Mutations in a nanobody designed against ferrous iron transport protein A

The target is ferrous iron transport protein A from Clostridium: MLPINLVKEGEIVEIQKLALKEDFAKRMMEIGLVAGNKITVVKNDGRCIIISIGESRFALDMTLARKIMIKE

The starting nanobody, numbered sequentially along its chain, is: QVQLQESGGGLVQAGGSLRLSCAASGYSISNYVMAWYRQAPGKEREFVAAISDSGYTIYADSVKGRFTISRDNAKNTVYLQMNSLKPEDTAVYYCAAIPVDDDDDDDYWGQGTQVTVSS

Computed backbone of the complex, before any changes:
């Protein structure tokens, strides 16, 4: 599995798991970051990542992005 | 905790080749995404290459076709084979280990190794 910060912009990826503490992982799951869910990397300039989950967009810092593991 | 030690950097002529090694100690790298980053003077650290825990590889566009990342979990070591080197590849190269499990540990980084490509 790979962290989402390594995904090029424009790609659709499937979440495999969150490498986060339970409390924080539960908060991220509430916005749709759950195993098996497909999300789009809308922007990735190496400093900022914007993802799309359904109709909603979220900006991730790189520390959080390294903890969102996607299927290869 | 994973401790990382890069080696194999040096001075090389443009068009030449160099192989970097990253020896890990403390824990097995088998549950880590292993990656190389580089930082040139006056620039931000940038991604170079990564290899997943299952062996899947990904490269920055600037190095694709020239660099090859590999891992040897039995030796607890990751390699970066750098071919067709250009002066623009001059940087300090850092090895990183990114855990794939949901524990409390942060990413682990080596101290870096200098690569200088002369024309």
């Amino acid at each position: 599995m790979l962290p989402i910060n390594l995904v090029k912009e424009g790609e659709i990826v499937e979440i495999q798991k969150l490498a986060l503490k339970e409390d924080f992982a539960k908060r991220m799951m509430e916005i749709g970051l759950v195993a098996g869910n497909k999300i789009t990397v809308v922007k990735n300039d190496g400093r900022c990542i914007i993802i799309s989950i359904g109709e909603s967009r979220f900006a991730l810092d790189m520390t959080l992005a390294r903890k969102i593991m996607i299927k290869e | 905790q994973v401790q990382l030690q890069e080696s194999g950097g040096g001075l090389v002529q443009a068009g030449g080749s160099l192989r970097l090694s990253c020896a890990a100690s403390g824990y097995s790298i088998s549950n880590y995404v292993m990656a190389w980053y580089r930082q040139a003077p006056g620039k931000e650290r940038e991604f170079v290459a990564a290899i997943s825990d299952s062996g899947y590889t990904i490269y920055a566009d600037s190095v694709k076709g020239r660099f090859t990342i590999s891992r040897d979990n039995a030796k607890n070591t990751v390699y970066l084979q750098m071919n067709s080197l250009k002066p623009e590849d001059t940087a300090v190269y850092y090895c990183a280990a990114i855990p794939v499990d949901d524990d409390d540990d942060d990413d682990y980084w080596g101290q870096g190794t200098q690569v200088t490509v002369s024309s």

All structures and binding effects described here are computed predictions, not measurements.

Q: The first step puts asparagine in place of Val33, glutamine in place of Ile98 and glutamate in place of Val100 in the binder. Val33 rests on target Leu2 and Pro3, Ile98 on Pro3, and Val100 on Met1, with a backbone hydrogen bond to target Lys17. Would you expect these mutations to help the binder engage?

A: No, they should hinder it severely, and no reliable bound arrangement emerges. Polar side chains probably make poor partners for the target's hydrophobic N-terminus. The starting design remains the baseline, the best so far.

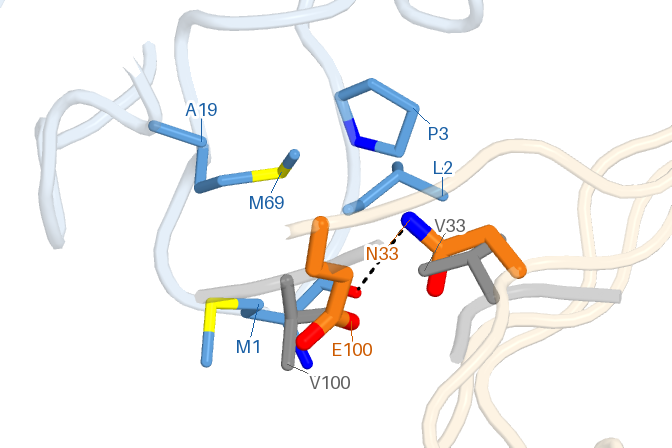
Asparagine in place of Val33 and glutamate in place of Val100 near target Met1, Leu2 and Pro3, with old side chains gray, new ones orange and target residues blue. In every panel, a dashed line is a polar contact in that particular model; a bond that most other predictions lack is treated as absent in the text.

Q: Binder Ser52 touches target Leu2 and hydrogen-bonds to Glu72, while binder Asp102 lies against target Ala19 and Leu20. Is predicted binding worse or better with tryptophan in place of Ser52 and methionine in place of Asp102?

A: Far worse, with no dependable model of the complex. Tryptophan may be too bulky for the serine's niche, though methionine could share the blame.

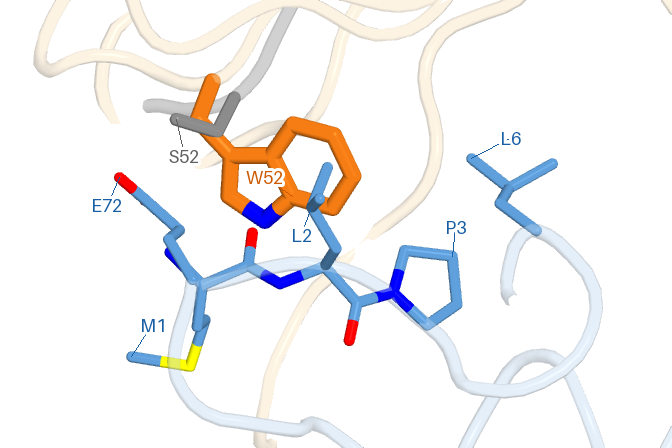
Tryptophan in place of Ser52, laid onto the earlier design's pose, near target Leu2 and Glu72.

Q: Binder Asp53 hydrogen-bonds to the backbone of target Met1, close to the like charge of Glu72, and binder Val100 also touches Met1. With glutamate in place of Asp53 and threonine in place of Val100, is the computed effect on affinity positive, negative or null?

A: Positive, and both mutations enter the baseline. Glu53 stays near Glu72 and keeps the hydrogen bond, but now also packs against Met1, perhaps thanks to its extra methylene. Thr100 touches target Met69 as well as Met1. Either change could supply the gain.

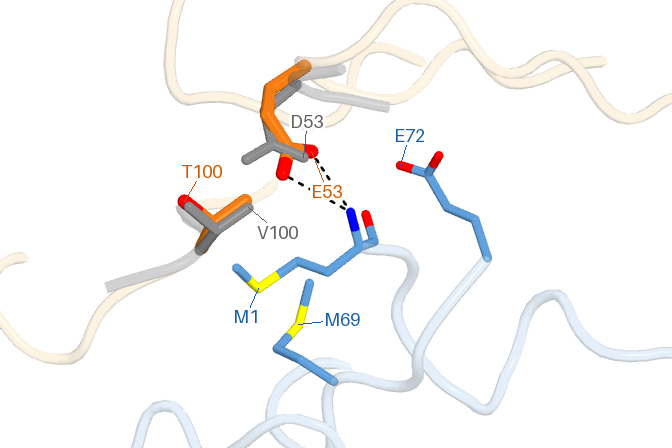
Threonine in place of Val100 and glutamate in place of Asp53, with target Met1, Met69 and Glu72.

Q: Binder Ser54 hydrogen-bonds to target Glu72, Thr100 sits on target Met1 and Met69, and Asp105 has a backbone hydrogen bond to target Lys67. How does a variant with threonine in place of Ser54, valine in place of Thr100 and glutamate in place of Asp105 compare with the baseline?

A: It probably underperforms. All three positions keep their contacts, but binder Asp102 leaves target Ala19 and Leu20, and binder Asp104 loses its backbone bond to Lys67. This suggests that even conservative changes can shift the CDR3 loop.

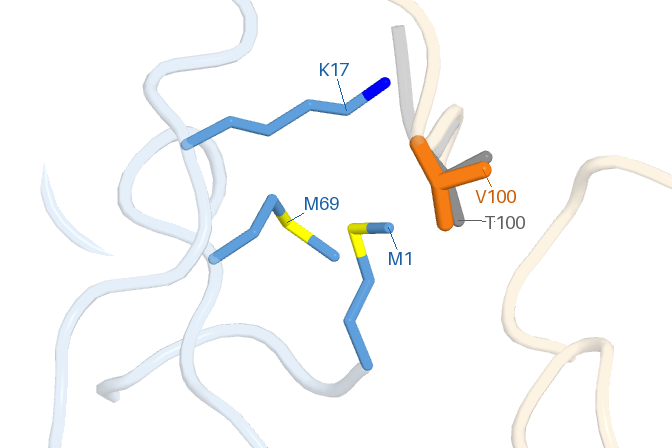
Valine in place of Thr100, with target Met1, Lys17 and Met69.

Q: Binder Ser54 bonds to target Glu72, whereas Asp103 only grazes target Lys21. Would glutamate in place of Ser54 and asparagine in place of Asp103 be a step backward?

A: Yes, predicted binding worsens sharply, and the binder's placement becomes uncertain. A likely cause is that a hydroxyl partner for Glu72 gives way to a carboxylate that repels it.

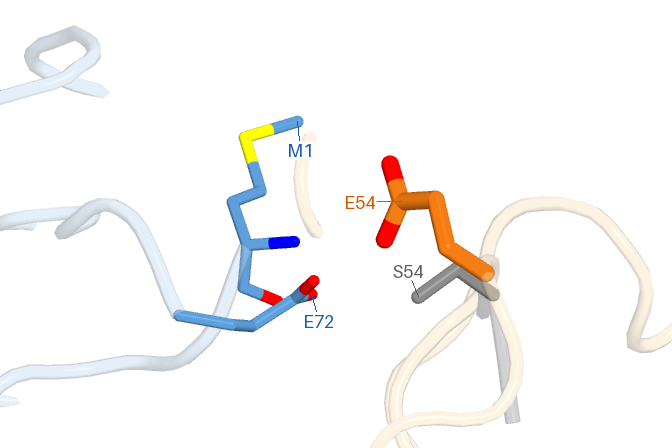
Glutamate in place of Ser54, with target Met1 and Glu72.

Q: Binder Ile58 covers target Leu2 and Leu6, Tyr59 brushes target Lys8, and Asp107 forms a salt bridge with target Arg66. Would a variant with tyrosine in place of Ile58, glycine in place of Tyr59 and glycine in place of Asp107 outcompete the baseline?

A: No, it is predicted to lose heavily, and it yields no trustworthy complex. Glycine cannot make the salt bridge, and two glycines may loosen the binder while tyrosine crowds the leucines.

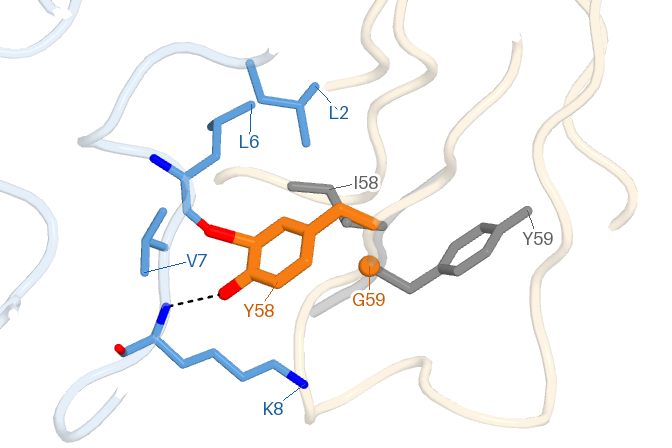
Tyrosine in place of Ile58 and glycine in place of Tyr59, with target Leu2, Leu6 and Lys8.

Q: Binder Glu53 holds target Met1, Asp102 lies on target Ala19 and Leu20 with a backbone bond to Lys21, and Asp106 skims target Lys67. Would you expect serine in place of Glu53, glutamate in place of Asp102 and tyrosine in place of Asp106 to help?

A: No, they should hinder engagement. Neither Ser53 nor Tyr106 makes a lasting contact, and Glu102 keeps the packing but not the Lys21 bond. Serine may simply be too short to hold Met1.

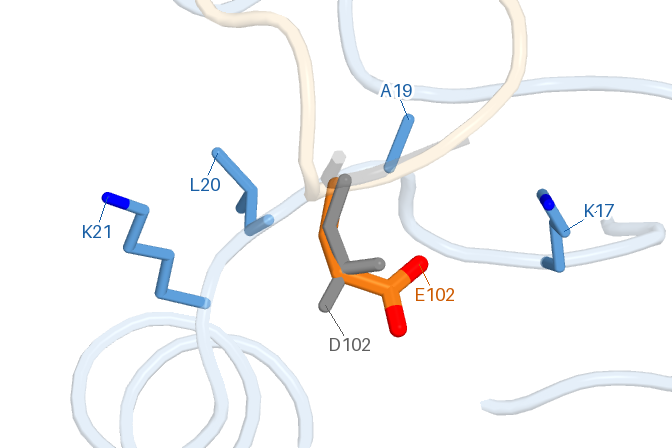
Glutamate in place of Asp102, with target Lys17, Ala19, Leu20 and Lys21.

Q: Binder Tyr59 scarcely meets target Lys8, while Thr100 touches target Met1 and Met69 and has a backbone bond to Lys17. Is modelled binding worse or better with valine in place of Tyr59 and proline in place of Thr100?

A: Much worse, and no convincing pose appears. Proline restricts the backbone and lacks an amide hydrogen, so it may disrupt the pairing with Lys17, although valine's part is unknown.

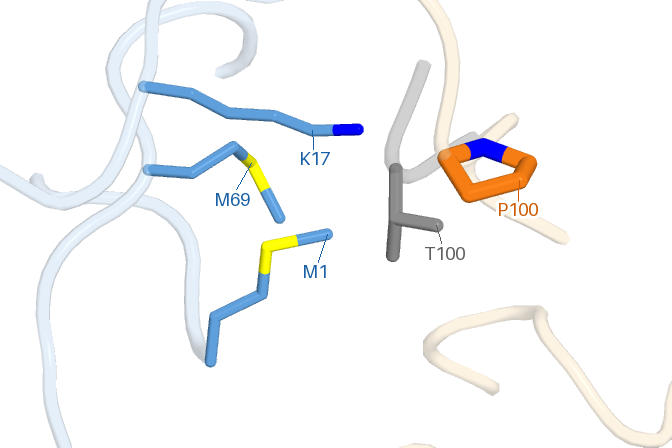
Proline in place of Thr100, with target Met1, Lys17 and Met69.

Q: Binder Pro99 lightly touches target Lys67 and Met69, and binder Asp105 makes its backbone bond to Lys67. Is the predicted effect of glutamine in place of Pro99 and glycine in place of Asp105 positive, negative or null?

A: Strongly negative, leaving the bound geometry unresolved. Both mutations add backbone freedom, which plausibly makes CDR3 harder to hold in its binding shape.

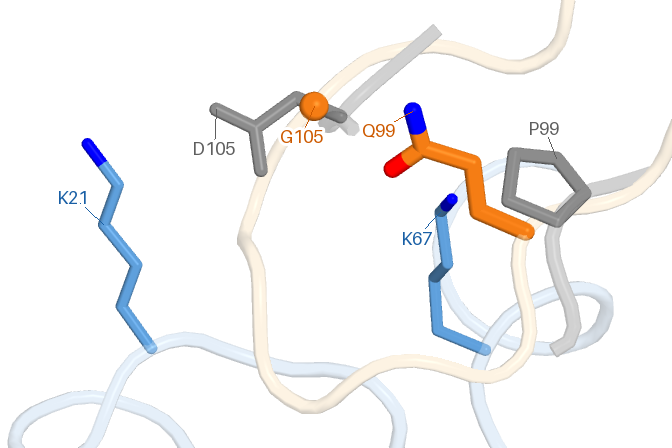
Glycine in place of Asp105 and glutamine in place of Pro99, with target Lys21 and Lys67.

Q: Binder Ile58 rests on target Leu2 and Leu6, and Asp107 pairs with target Arg66. How does the binder fare against the baseline with threonine in place of Ile58 and tyrosine in place of Asp107?

A: It probably underperforms. Thr58 hardly reaches the leucines, and Tyr107 leans on Arg66 without a salt bridge. Binder Tyr59 gains a backbone bond to target Lys8, while Asp104 loses its bond to target Lys67. The lost packing and charge pairing likely outweigh the new bond.

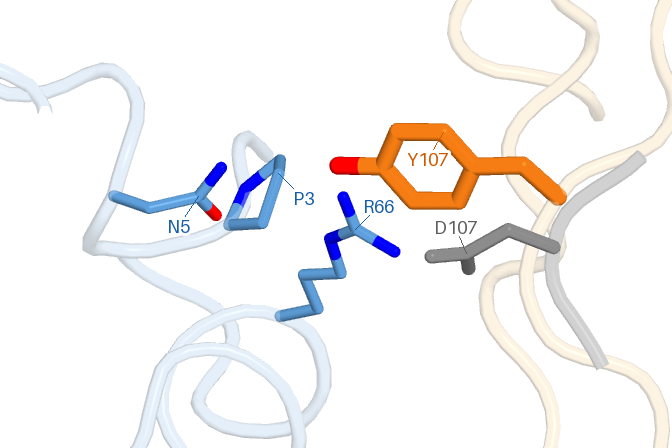
Tyrosine in place of Asp107, with target Pro3, Asn5 and Arg66.

Q: Binder Thr100 lies against target Met1 and Met69, and Asp104 has a backbone bond to target Lys67. Would isoleucine in place of Thr100 and glutamate in place of Asp104 be a step backward?

A: No, it is a predicted step forward, and both join the baseline. The contact partners stay the same, so they do not explain the gain. Hydrophobic isoleucine may suit the two methionines better, but Glu104 could also contribute.

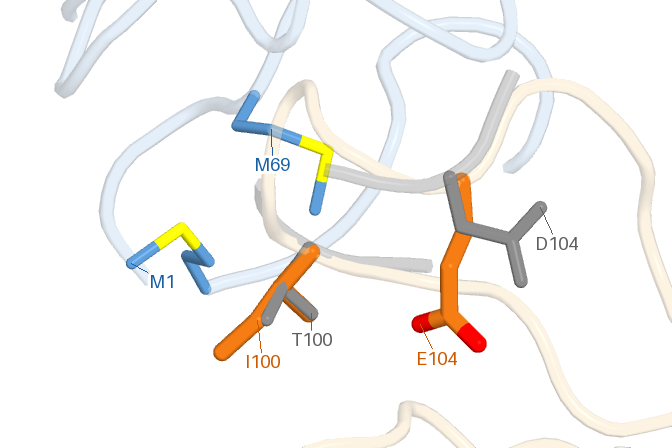
Isoleucine in place of Thr100 and glutamate in place of Asp104, with target Met1 and Met69.

Q: Binder Ser52 touches target Leu2 and hydrogen-bonds to Glu72, and Ile100 covers the same two target methionines. Would a variant with alanine in place of Ser52 and methionine in place of Ile100 outcompete the baseline?

A: No, it is expected to lose by a wide margin. Ala52 touches Leu2 and Glu72 but loses the hydrogen bond, while Met100 keeps isoleucine's partners. The missing hydroxyl is the clearer suspect, though methionine's flexibility may also cost something.

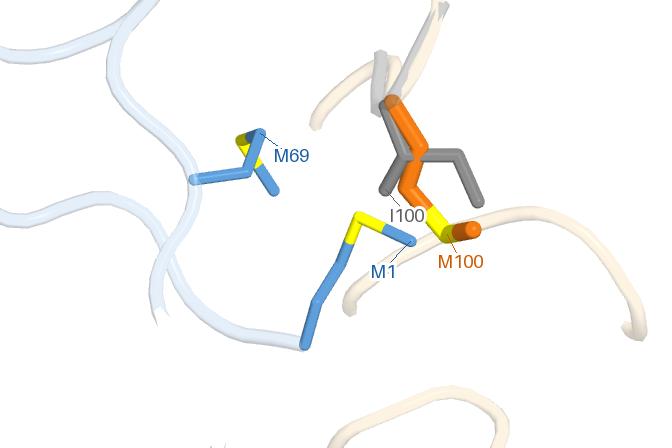
Methionine in place of Ile100, with target Met1 and Met69.

Q: Binder Tyr56 lies across target Leu2 and Glu72, and Asp101 forms a salt bridge with target Lys17. Would you expect lysine in place of Tyr56 and methionine in place of Asp101 to help?

A: No, they should hinder engagement. Lys56 touches Glu72 without forming a salt bridge and gives up Leu2, while Met101 only grazes target Lys17 and Ala19. Apparently nothing makes up for the lost aromatic packing and charge pair.

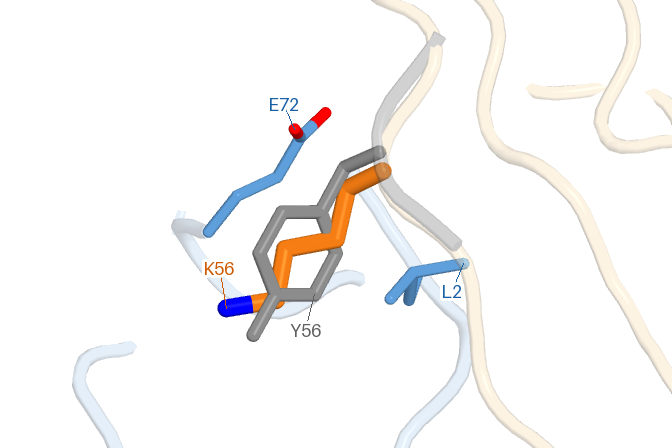
Lysine in place of Tyr56, with target Leu2 and Glu72.

Q: Binder Asp105 has a backbone bond to target Lys67, which binder Asp106 merely brushes. Is predicted binding worse or better with asparagine in place of Asp105 and glutamate in place of Asp106?

A: Far worse. Asn105 loses the bond and keeps only a faint contact, and Glu106 finds no stable partner. Removing a negative charge beside a lysine may let this stretch of loop drift away.

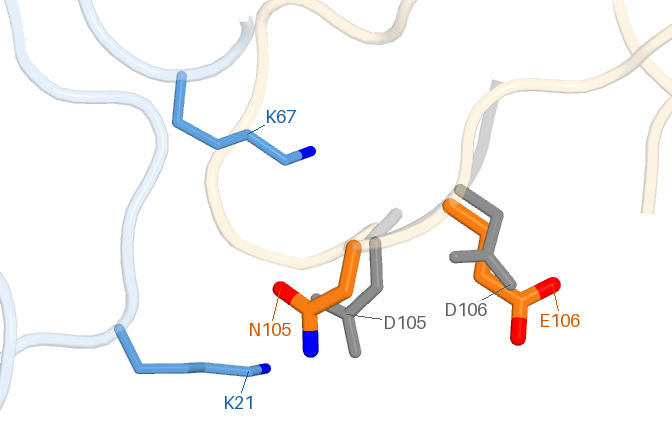
Asparagine in place of Asp105 and glutamate in place of Asp106, with target Lys21 and Lys67.

Q: Binder Ile58 covers target Leu2 and Leu6, Asp101 pairs with target Lys17, and Asp102 rests on target Ala19 and Leu20. With valine in place of Ile58, serine in place of Asp101 and glutamate in place of Asp102, is the computed effect on affinity positive, negative or null?

A: About null, so the baseline stands. Ser101 gives up the Lys17 salt bridge, but the longer Glu102 takes it over and still touches Ala19 and Leu20. Val58 retains only a glancing contact with Leu2. Gains and losses may cancel.

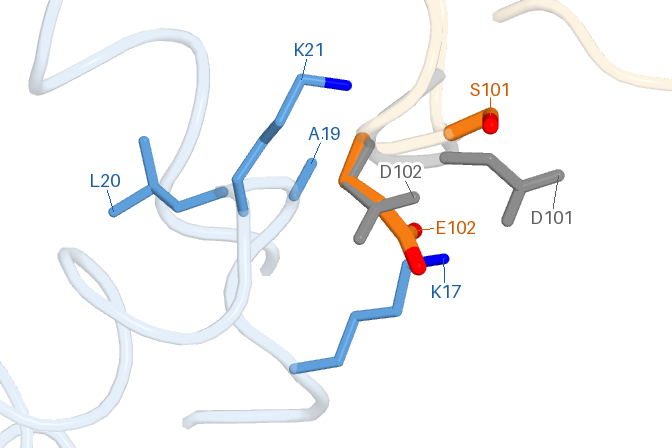
Glutamate in place of Asp102 and serine in place of Asp101, with target Lys17, Ala19 and Leu20.

Q: Binder Ser52 touches target Leu2 and bonds to Glu72, and Glu104 has a backbone bond to target Lys67. How does a variant with valine in place of Ser52 and isoleucine in place of Glu104 compare with the baseline?

A: It probably falls far short, and the model cannot place it with confidence. Valine has no hydroxyl to offer Glu72, and isoleucine removes a negative charge near Lys67; either could matter.

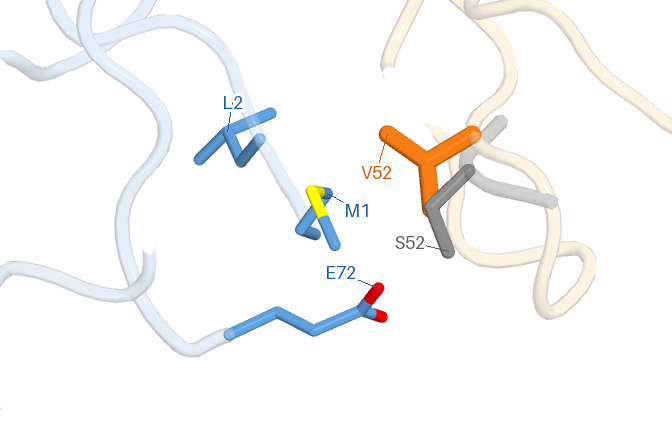
Valine in place of Ser52, with target Met1, Leu2 and Glu72.

Q: Binder Tyr59 grazes target Lys8, Asp101 pairs with target Lys17, and Asp102 lies on target Ala19 and Leu20. Would aspartate in place of Tyr59, serine in place of Asp101 and glutamate in place of Asp102 be a step backward?

A: No, the prediction is a step forward, and all three are kept. Glu102 again takes over the Lys17 salt bridge. Target Arg66 gains a backbone bond with binder Asp105 and a salt bridge with binder Asp106. Asp59 makes little contact with Lys8, though their opposite charges may attract. The same mutations at 101 and 102 only break even alongside Val58, so the difference plausibly lies in adding Asp59, keeping Ile58, or both.

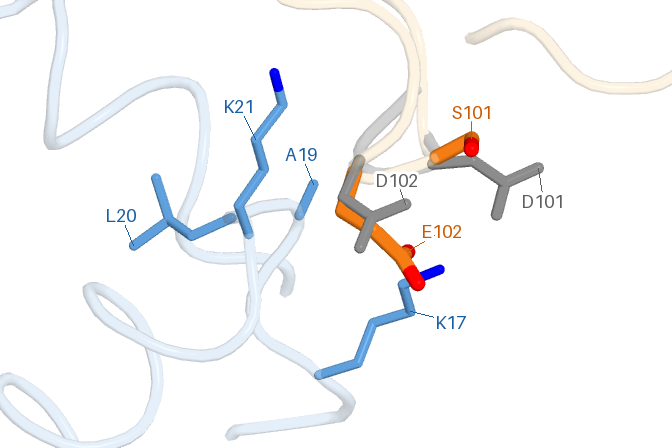
Glutamate in place of Asp102 and serine in place of Asp101, beside target Lys17, Ala19, Leu20 and Lys21.

This variant is the best of the series and is predicted to bind far better than the start. It carries Glu53, Asp59, Ile100, Ser101, Glu102 and Glu104, and its sequence is: QVQLQESGGGLVQAGGSLRLSCAASGYSISNYVMAWYRQAPGKEREFVAAISESGYTIDADSVKGRFTISRDNAKNTVYLQMNSLKPEDTAVYYCAAIPISEDEDDDYWGQGTQVTVSS

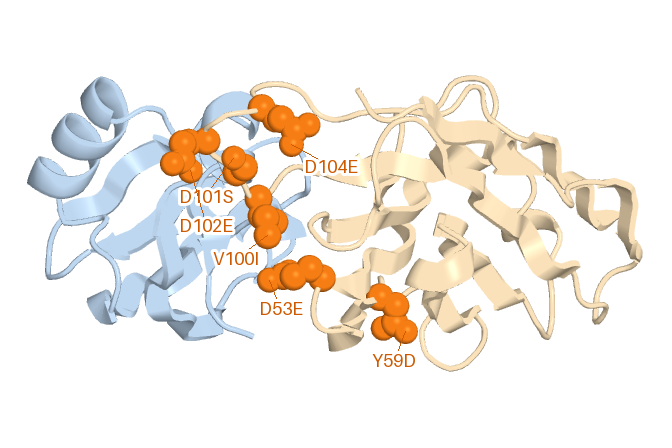
The whole final complex, with the target pale blue, the binder pale orange and side chains that differ from the start as orange spheres.

The predictions favor a binder that covers the target's hydrophobic N-terminal region with nonpolar and aromatic side chains. Binder Val33, Phe47, Tyr56, Ile58 and Ile98 together cover target Leu2, Pro3 and Leu6, while binder Ile100 meets target Met1 and Met69. In CDR2, they favor small hydroxyl-bearing serines at 52 and 54 for target Glu72, and a glutamate at 53 that both bonds to and packs against target Met1.

They also favor acids facing the target's basic residues: binder Glu44 for Arg47, Asp61 for Lys8, an acid at 101 or 102 for Lys17, and Asp106 and Asp107 for Arg66. CDR3 should keep the shape that allows backbone bonds from position 100 to target Lys17, and from 104 and 105 to target Lys67.

Because the mutations come in groups, the warnings are inferences. The predictions disfavor variants that put amides or charges on the hydrophobic patch, replace Ser52, place an acid at 54, strip the charge from 105 or 107, or disturb CDR3 with glycine or a proline at 100.